# Fitting a minibinder to a nucleotidyl transferase domain

The site posed a mixed chemical problem: a binder had to cover exposed hydrophobic side chains on a helix and its adjoining loop while accommodating the charged residues around them. The target was a polymerase nucleotidyl transferase domain-containing protein from the Bacteroidota/Chlorobiota group. All structures and outcomes here were computed, and none was measured experimentally.

Target sequence: MENKEYIKPVELIKEYLAEQGINVSGLFLFGSRARGDNNPDSDYDLMIVVDKDFQQGEKRKLVSKIYKHLIENDSVLNIDLVIKPIEYYNWESQNIGFLSYSVKKEGILV

Starting 67-residue minibinder: QKVRATDRMISNLYRLVKRMIDAGASAEEVEEALATFESKVTPGRRARILDKLIRKLANAEYGLPNQ

Initially, binder helix 1 laid L13, L16 and M20 across the target's Y67, I71 and V76, while binder R19 paired with target D43 and D80. Helix 2 placed A33 and F37 against target I71, and its glutamates near target lysines. Each mutant was made from, and compared with, the best binder up to that point, called the working design.

## The N-terminal loop and the central patch

V3I+D51Q was superior by the score and became the working design. Neither position 3, in the N-terminal loop, nor position 51, in helix 3, held a lasting contact with the target before or after, so the contacts did not explain the gain.

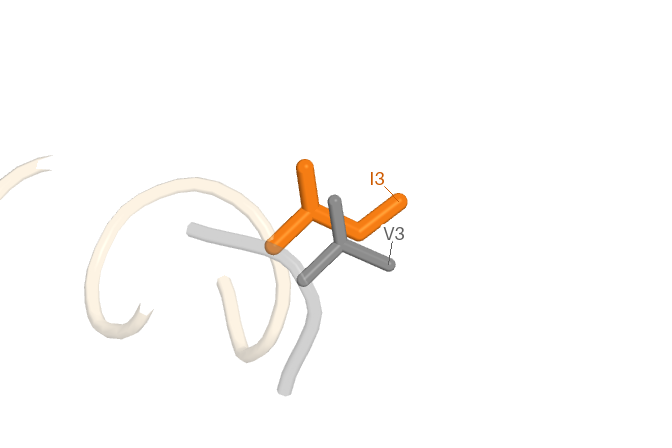
V3I, with the old side chain gray and the new one orange; target residues, blue in close-ups, are too distant to appear. Here and below, any dashes link polar atoms that lie close in one sampled model; some don't hold up in repeat predictions, and the text doesn't count them.

With L16F+K40L, predicted affinity decreased sharply, and the binder could not be placed reliably. Binder L16 had nestled among target Y67, I71 and V76, while K40 on helix 2 had hydrogen-bonded to the target's E72 backbone. Phenylalanine may have been too bulky, and a leucine side chain cannot donate that bond, so either change could have been responsible.

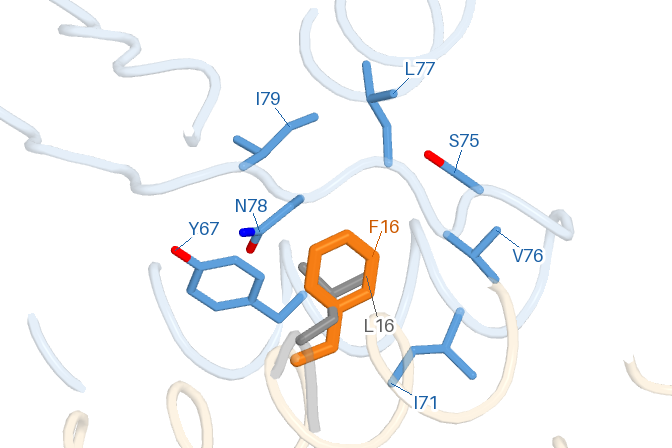
L16F beside target Y67, I71 and the stretch from S75 to I79.

A5V+T42Y+A60G was a better predicted binder, and all three loop changes were kept. None engaged the target directly, but binder M9 gained packing against target V76 and binder K40 formed a salt bridge with target D74, while binder F37 left target I71. A small shift in seating may have helped, though no single change could be credited.

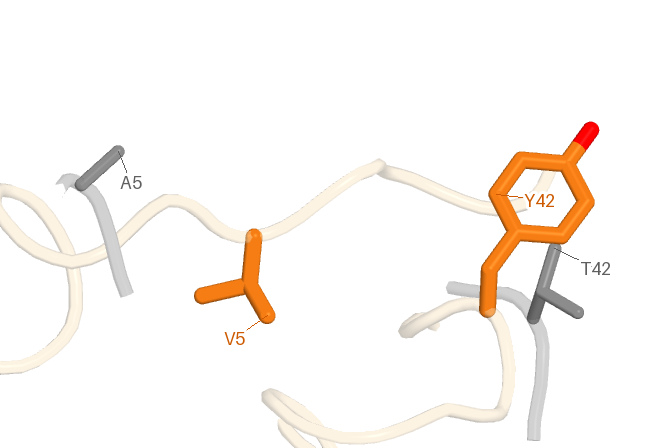
A5V and T42Y, with the old binder superimposed on the new pose and no target residue in range.

I3F+A33R+K40R was predicted to bind much more weakly and gave no dependable pose. Binder I3 had only grazed target D74, whereas binder A33 had sat against target K68 and I71, and binder K40 had held target E72 and D74. Forcing a long cation between a lysine and an isoleucine made A33R a plausible culprit, but it was not tested alone.

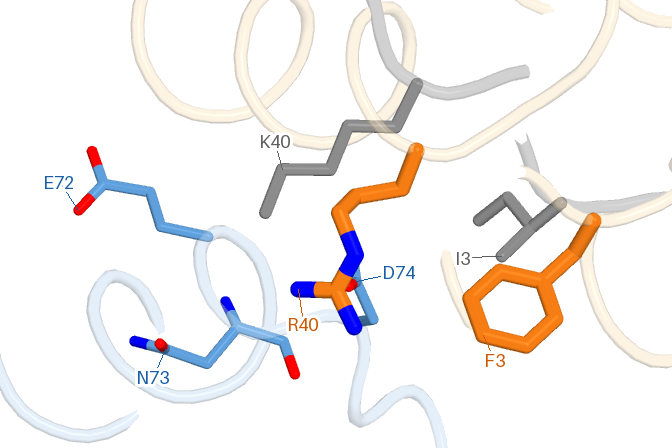
K40R and I3F overlaid on the earlier pose, near target E72, N73 and D74.

## Helix 1 along the target's V76 loop

L13K+E29A was far inferior by the score. Binder L13 had covered target I71 and V76, whereas the lysine hydrogen-bonded to the backbone of target I71 and S75. On helix 2, alanine kept little of E29's contact with target K68. Helix 1 picked up contacts along target L77 to I79, but binder L16 and F37 both lost target V76, suggesting that the new bonds were a poor exchange for hydrophobic burial.

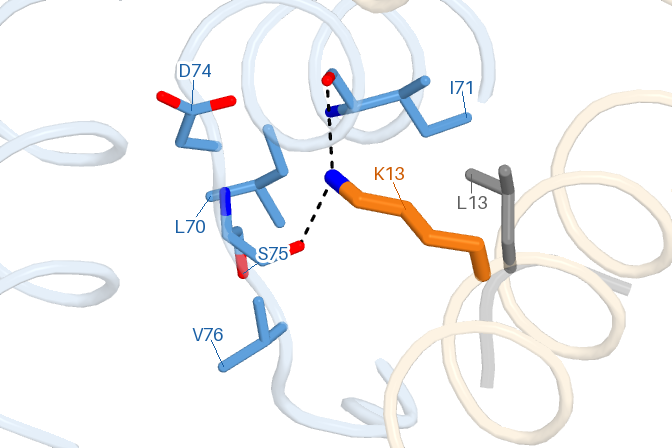
L13K among target L70, I71, D74, S75 and V76.

N12T+K40R was expected to reduce affinity. Threonine still rested on the target's loop but lacked the asparagine's hydrogen bond to the V76 backbone. Likewise, arginine retained the salt bridge to target D74 but lacked the lysine's bond to the target's E72 backbone. Both changes looked mild, yet each removed a bond dependent on side-chain reach, which probably accounted for the loss.

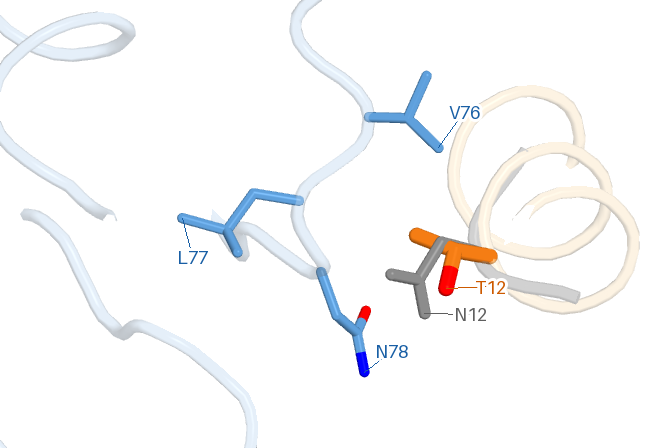
N12T against target V76, L77 and N78.

Y14K increased predicted affinity and was carried forward. Neither side chain at this helix 1 position made a persistent target contact. Elsewhere, binder F37 returned to target I71, and binder R19 lost its hydrogen bond to target N78. The restored packing may have contributed, but any such effect was indirect.

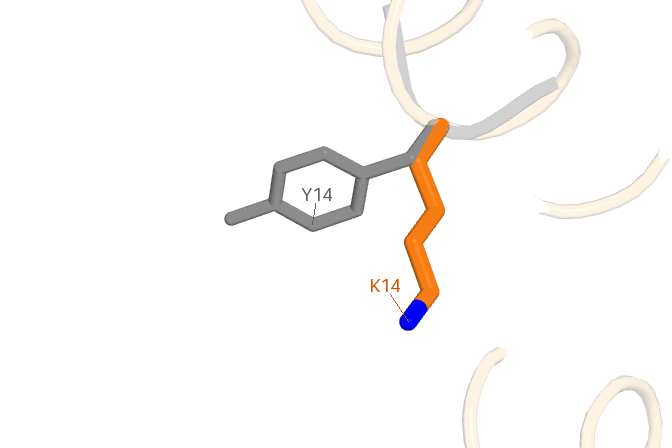
Y14K, with no target residue near enough to draw.

## Helix 1 around target Y67 and D43

L13P+M20L made a much poorer predicted binder, with no trustworthy placement. Binder L13 had contacted target I71 and V76, and binder M20 had lain along target Y67 and K68. Proline lacks the backbone NH that a helix needs and may have distorted helix 1. Branched leucine might also have fitted less well than flexible methionine.

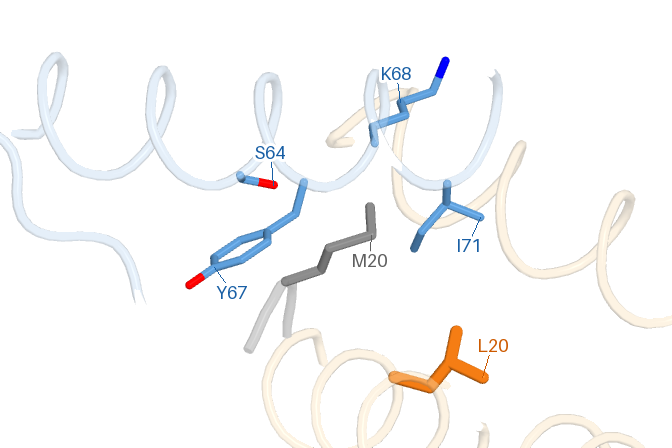
M20L overlaid on the earlier pose, facing target S64, Y67, K68 and I71.

Predicted affinity fell steeply for R19L+A33K, and the binding mode was left uncertain. Binder R19 had formed a salt bridge with target D43, leaned on target Y67 and D80, and hydrogen-bonded to the target's I79 backbone. Leucine could supply neither polar interaction. A33K also introduced bulk and positive charge where alanine had met target K68, so both changes were suspect.

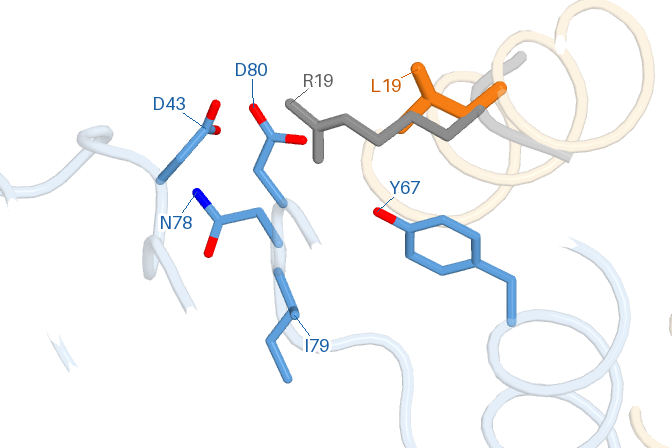
R19L overlaid on the earlier pose, with target D43, Y67, N78, I79 and D80.

R19Y+A25Y was far inferior by the score and yielded no credible complex. Tyrosine can pack and donate a hydrogen bond, but it lacks the charge that arginine had offered target D43. Binder A25, in the loop after helix 1, had just brushed target S64, and a large ring there may have added crowding.

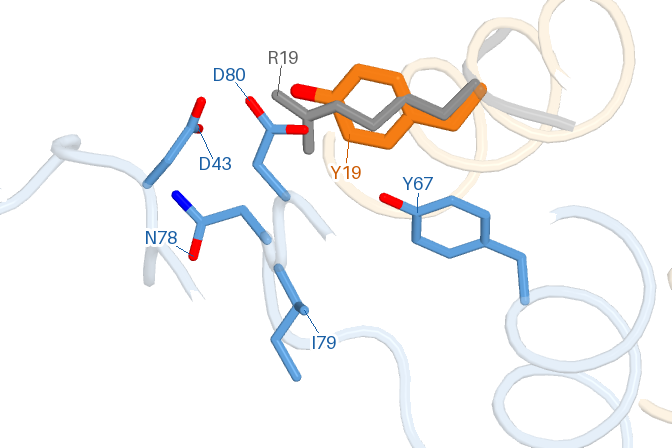
R19Y placed on the earlier pose, near target D43, Y67, I79 and D80.

## The interface rim and helix 2

A23G+A35S left predicted affinity essentially unchanged and was not adopted. Binder A23, at the end of helix 1, had packed against target V63 and S64, while glycine only skimmed target R60, K61 and S64. Position 35 on helix 2 stayed out of contact. Binder M20 gained a backbone hydrogen bond to target S64, perhaps offsetting the lost packing.

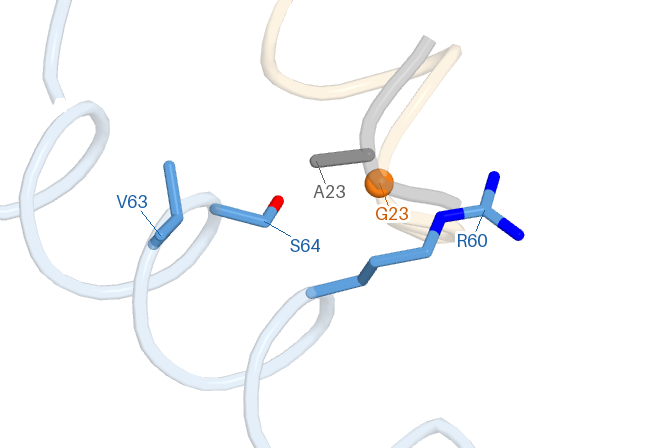
A23G next to target R60, V63 and S64.

E38K was about level by the score, so the working design stood. Neither glutamate nor lysine at this helix 2 position engaged the target consistently. Binder R19 regained its hydrogen bond to target N78, with no evident benefit.

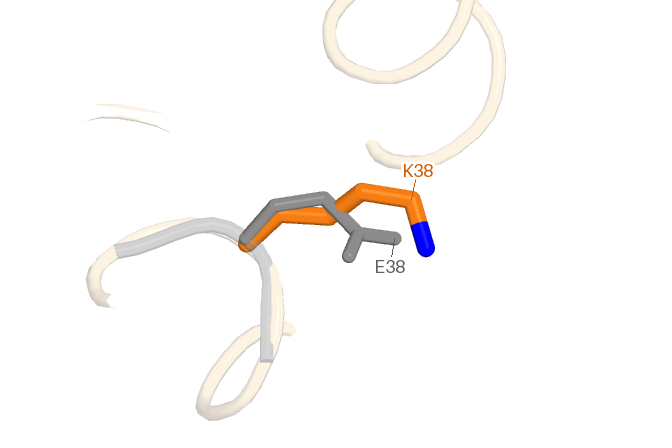
E38K, with no target residue close enough to show.

M9R+E29R was predicted to bind far more weakly. On helix 1, R9 kept methionine's contact with target V76 and added a salt bridge to target D74, but binder I3 and K40 stopped packing against that aspartate. Binder R29 scarcely reached target K68, on which the glutamate had rested. Competition for the aspartate, or charge reversal beside the lysine, may have outweighed the new bridge.

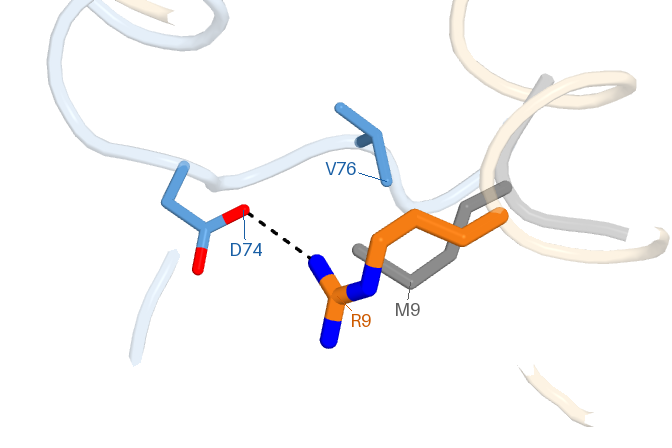
M9R beside target D74 and V76.

## The contact face of helix 1

L13Y+R19Q was expected to reduce affinity greatly, and its pose was unreliable. Tyrosine may have been too large for the leucine's place on target I71 and V76, while neutral glutamine could not reproduce the salt bridge to target D43. Loss of charge fitted the leucine, tyrosine and glutamine results at binder position 19, although each came with another change.

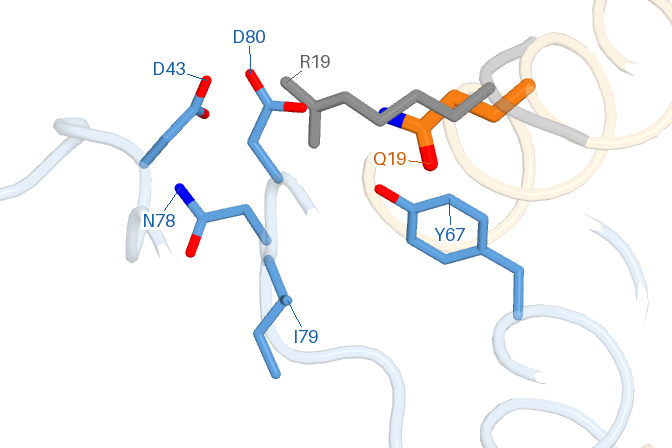
R19Q superimposed on the earlier pose, with target D43, Y67, I79 and D80.

M9F+L16I proved a much poorer predicted binder. Binder F9 still touched target V76, but binder I16 traded that valine for target L70 while keeping Y67 and I71. Binder N12 lost its hydrogen bond to the target backbone, and binder L13 and E29 lost packing on target I71 and K68, respectively. Both changes preserved hydrophobicity, which pointed to shape, either isoleucine's branching near the backbone or phenylalanine's bulk.

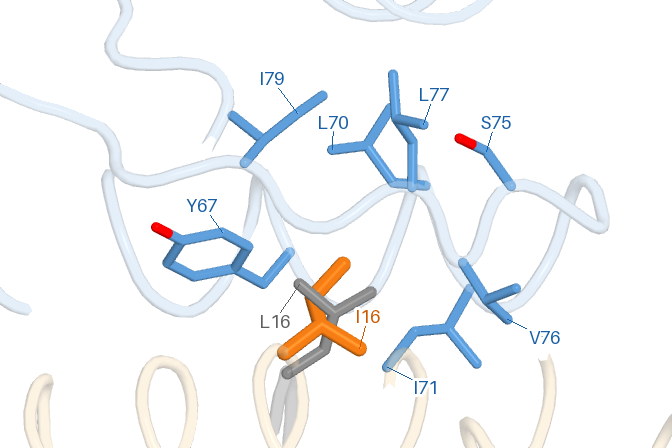
L16I surrounded by target residues including Y67, L70, I71 and V76.

For M9R+A23K+E32S, predicted affinity decreased markedly. Binder R9 again paired with target D74 as binder I3 and K40 lost their packing there. Binder K23 retained alanine's contacts with target V63 and S64 but brought positive charge to a basic helix. On helix 2, serine gave up E32's salt bridge to target K68. Any of these could have contributed.

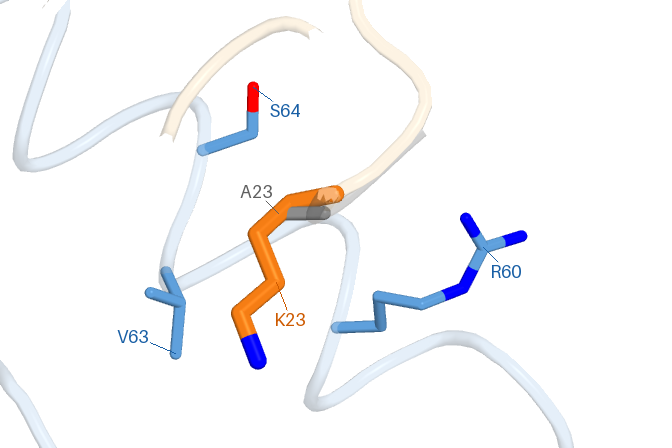
A23K beside target R60, V63 and S64.

## Helix 3, behind the interface

L50I+L57V was predicted to bind more tightly and became the working design. Neither helix 3 position had a stable target contact before or after. Binder N12 gained packing on target N78 and binder R19 hydrogen-bonded to it, although binder R8 also approached the like-charged target R33. Repacking within the binder may have adjusted how helix 1 sat.

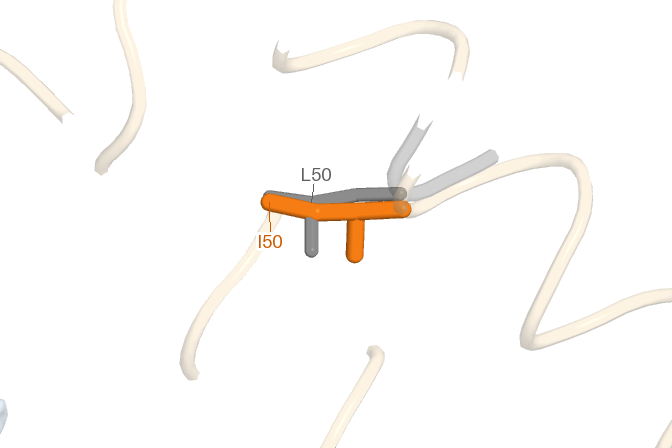
L50I, with no target residue within drawing range.

## Positions facing the target's helix

A23L+A33D was far inferior by the score, and the binder was modelled in a different pose. Binder L23 lost alanine's contacts with target V63 and S64, and position 33 moved from target K68 and I71 to target I96. The original arrangement perhaps could not accommodate the larger leucine, or a carboxylate against an isoleucine.

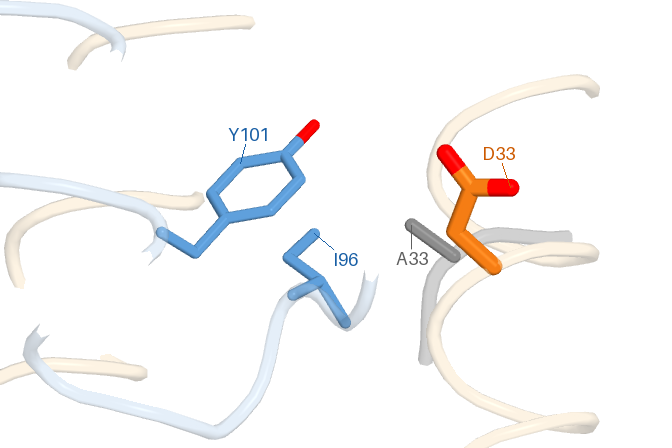
A33D near target I96 and Y101, with the old binder superimposed on the new pose.

A23D+A33F+K40W brought a large decrease in predicted affinity, with no convincing placement. Both binder alanines had sat close against the target's helix, where larger side chains probably lacked room. Tryptophan could not replace the lysine's salt bridge to target D74 and was unlikely to preserve its bond to the target's E72 backbone. The three effects could not be separated.

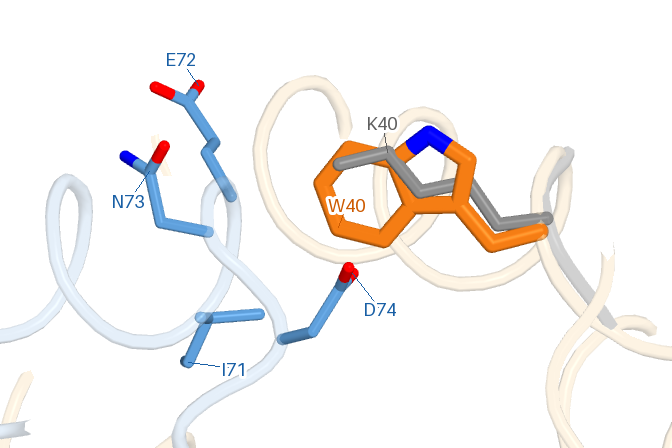
K40W overlaid on the earlier pose, beside target I71, E72, N73 and D74.

## What this target wants from a binder

The best design overall was the one reached with L50I+L57V. It carried V3I+A5V+Y14K+T42Y+L50I+D51Q+L57V+A60G, had a confidently modelled interface, and was a far better predicted binder than the start.

Final sequence: QKIRVTDRMISNLKRLVKRMIDAGASAEEVEEALATFESKVYPGRRARIIQKLIRKVANGEYGLPNQ

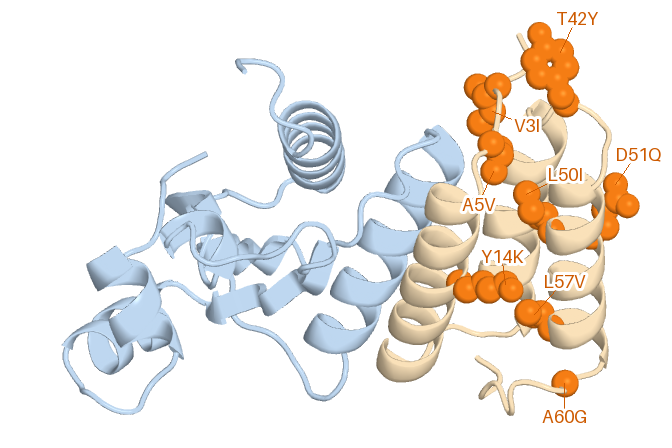
The final complex, with the target pale blue, the binder pale orange and side chains that differ from the start as orange spheres.

The predictions favored a closely fitted hydrophobic center, with binder M9, L13, L16, M20, A33 and F37 covering target Y67, I71 and V76. Leucine was preferred at binder positions 13 and 16, and alanine at 33. Position 23 appeared to need a small residue, alanine or glycine. These preferences were inferred from mutants with several changes, so none was established alone.

Around that center, the predictions favored polar side chains of the appropriate reach and charge: binder N12 for the target's V76 backbone, binder R19 for target D43 and the I79 backbone, and binder K40 for target D74 and the E72 backbone. Binder E29 and E32 complemented target K65 and K68.

The features to avoid were added charge, extra bulk or altered branching in the center, proline within helix 1, and cations facing the target's lysines. Every predicted gain came from positions that had no lasting target contact when they were changed, so the predictions favored preserving this contact face and varying the loops and helical positions that supported it.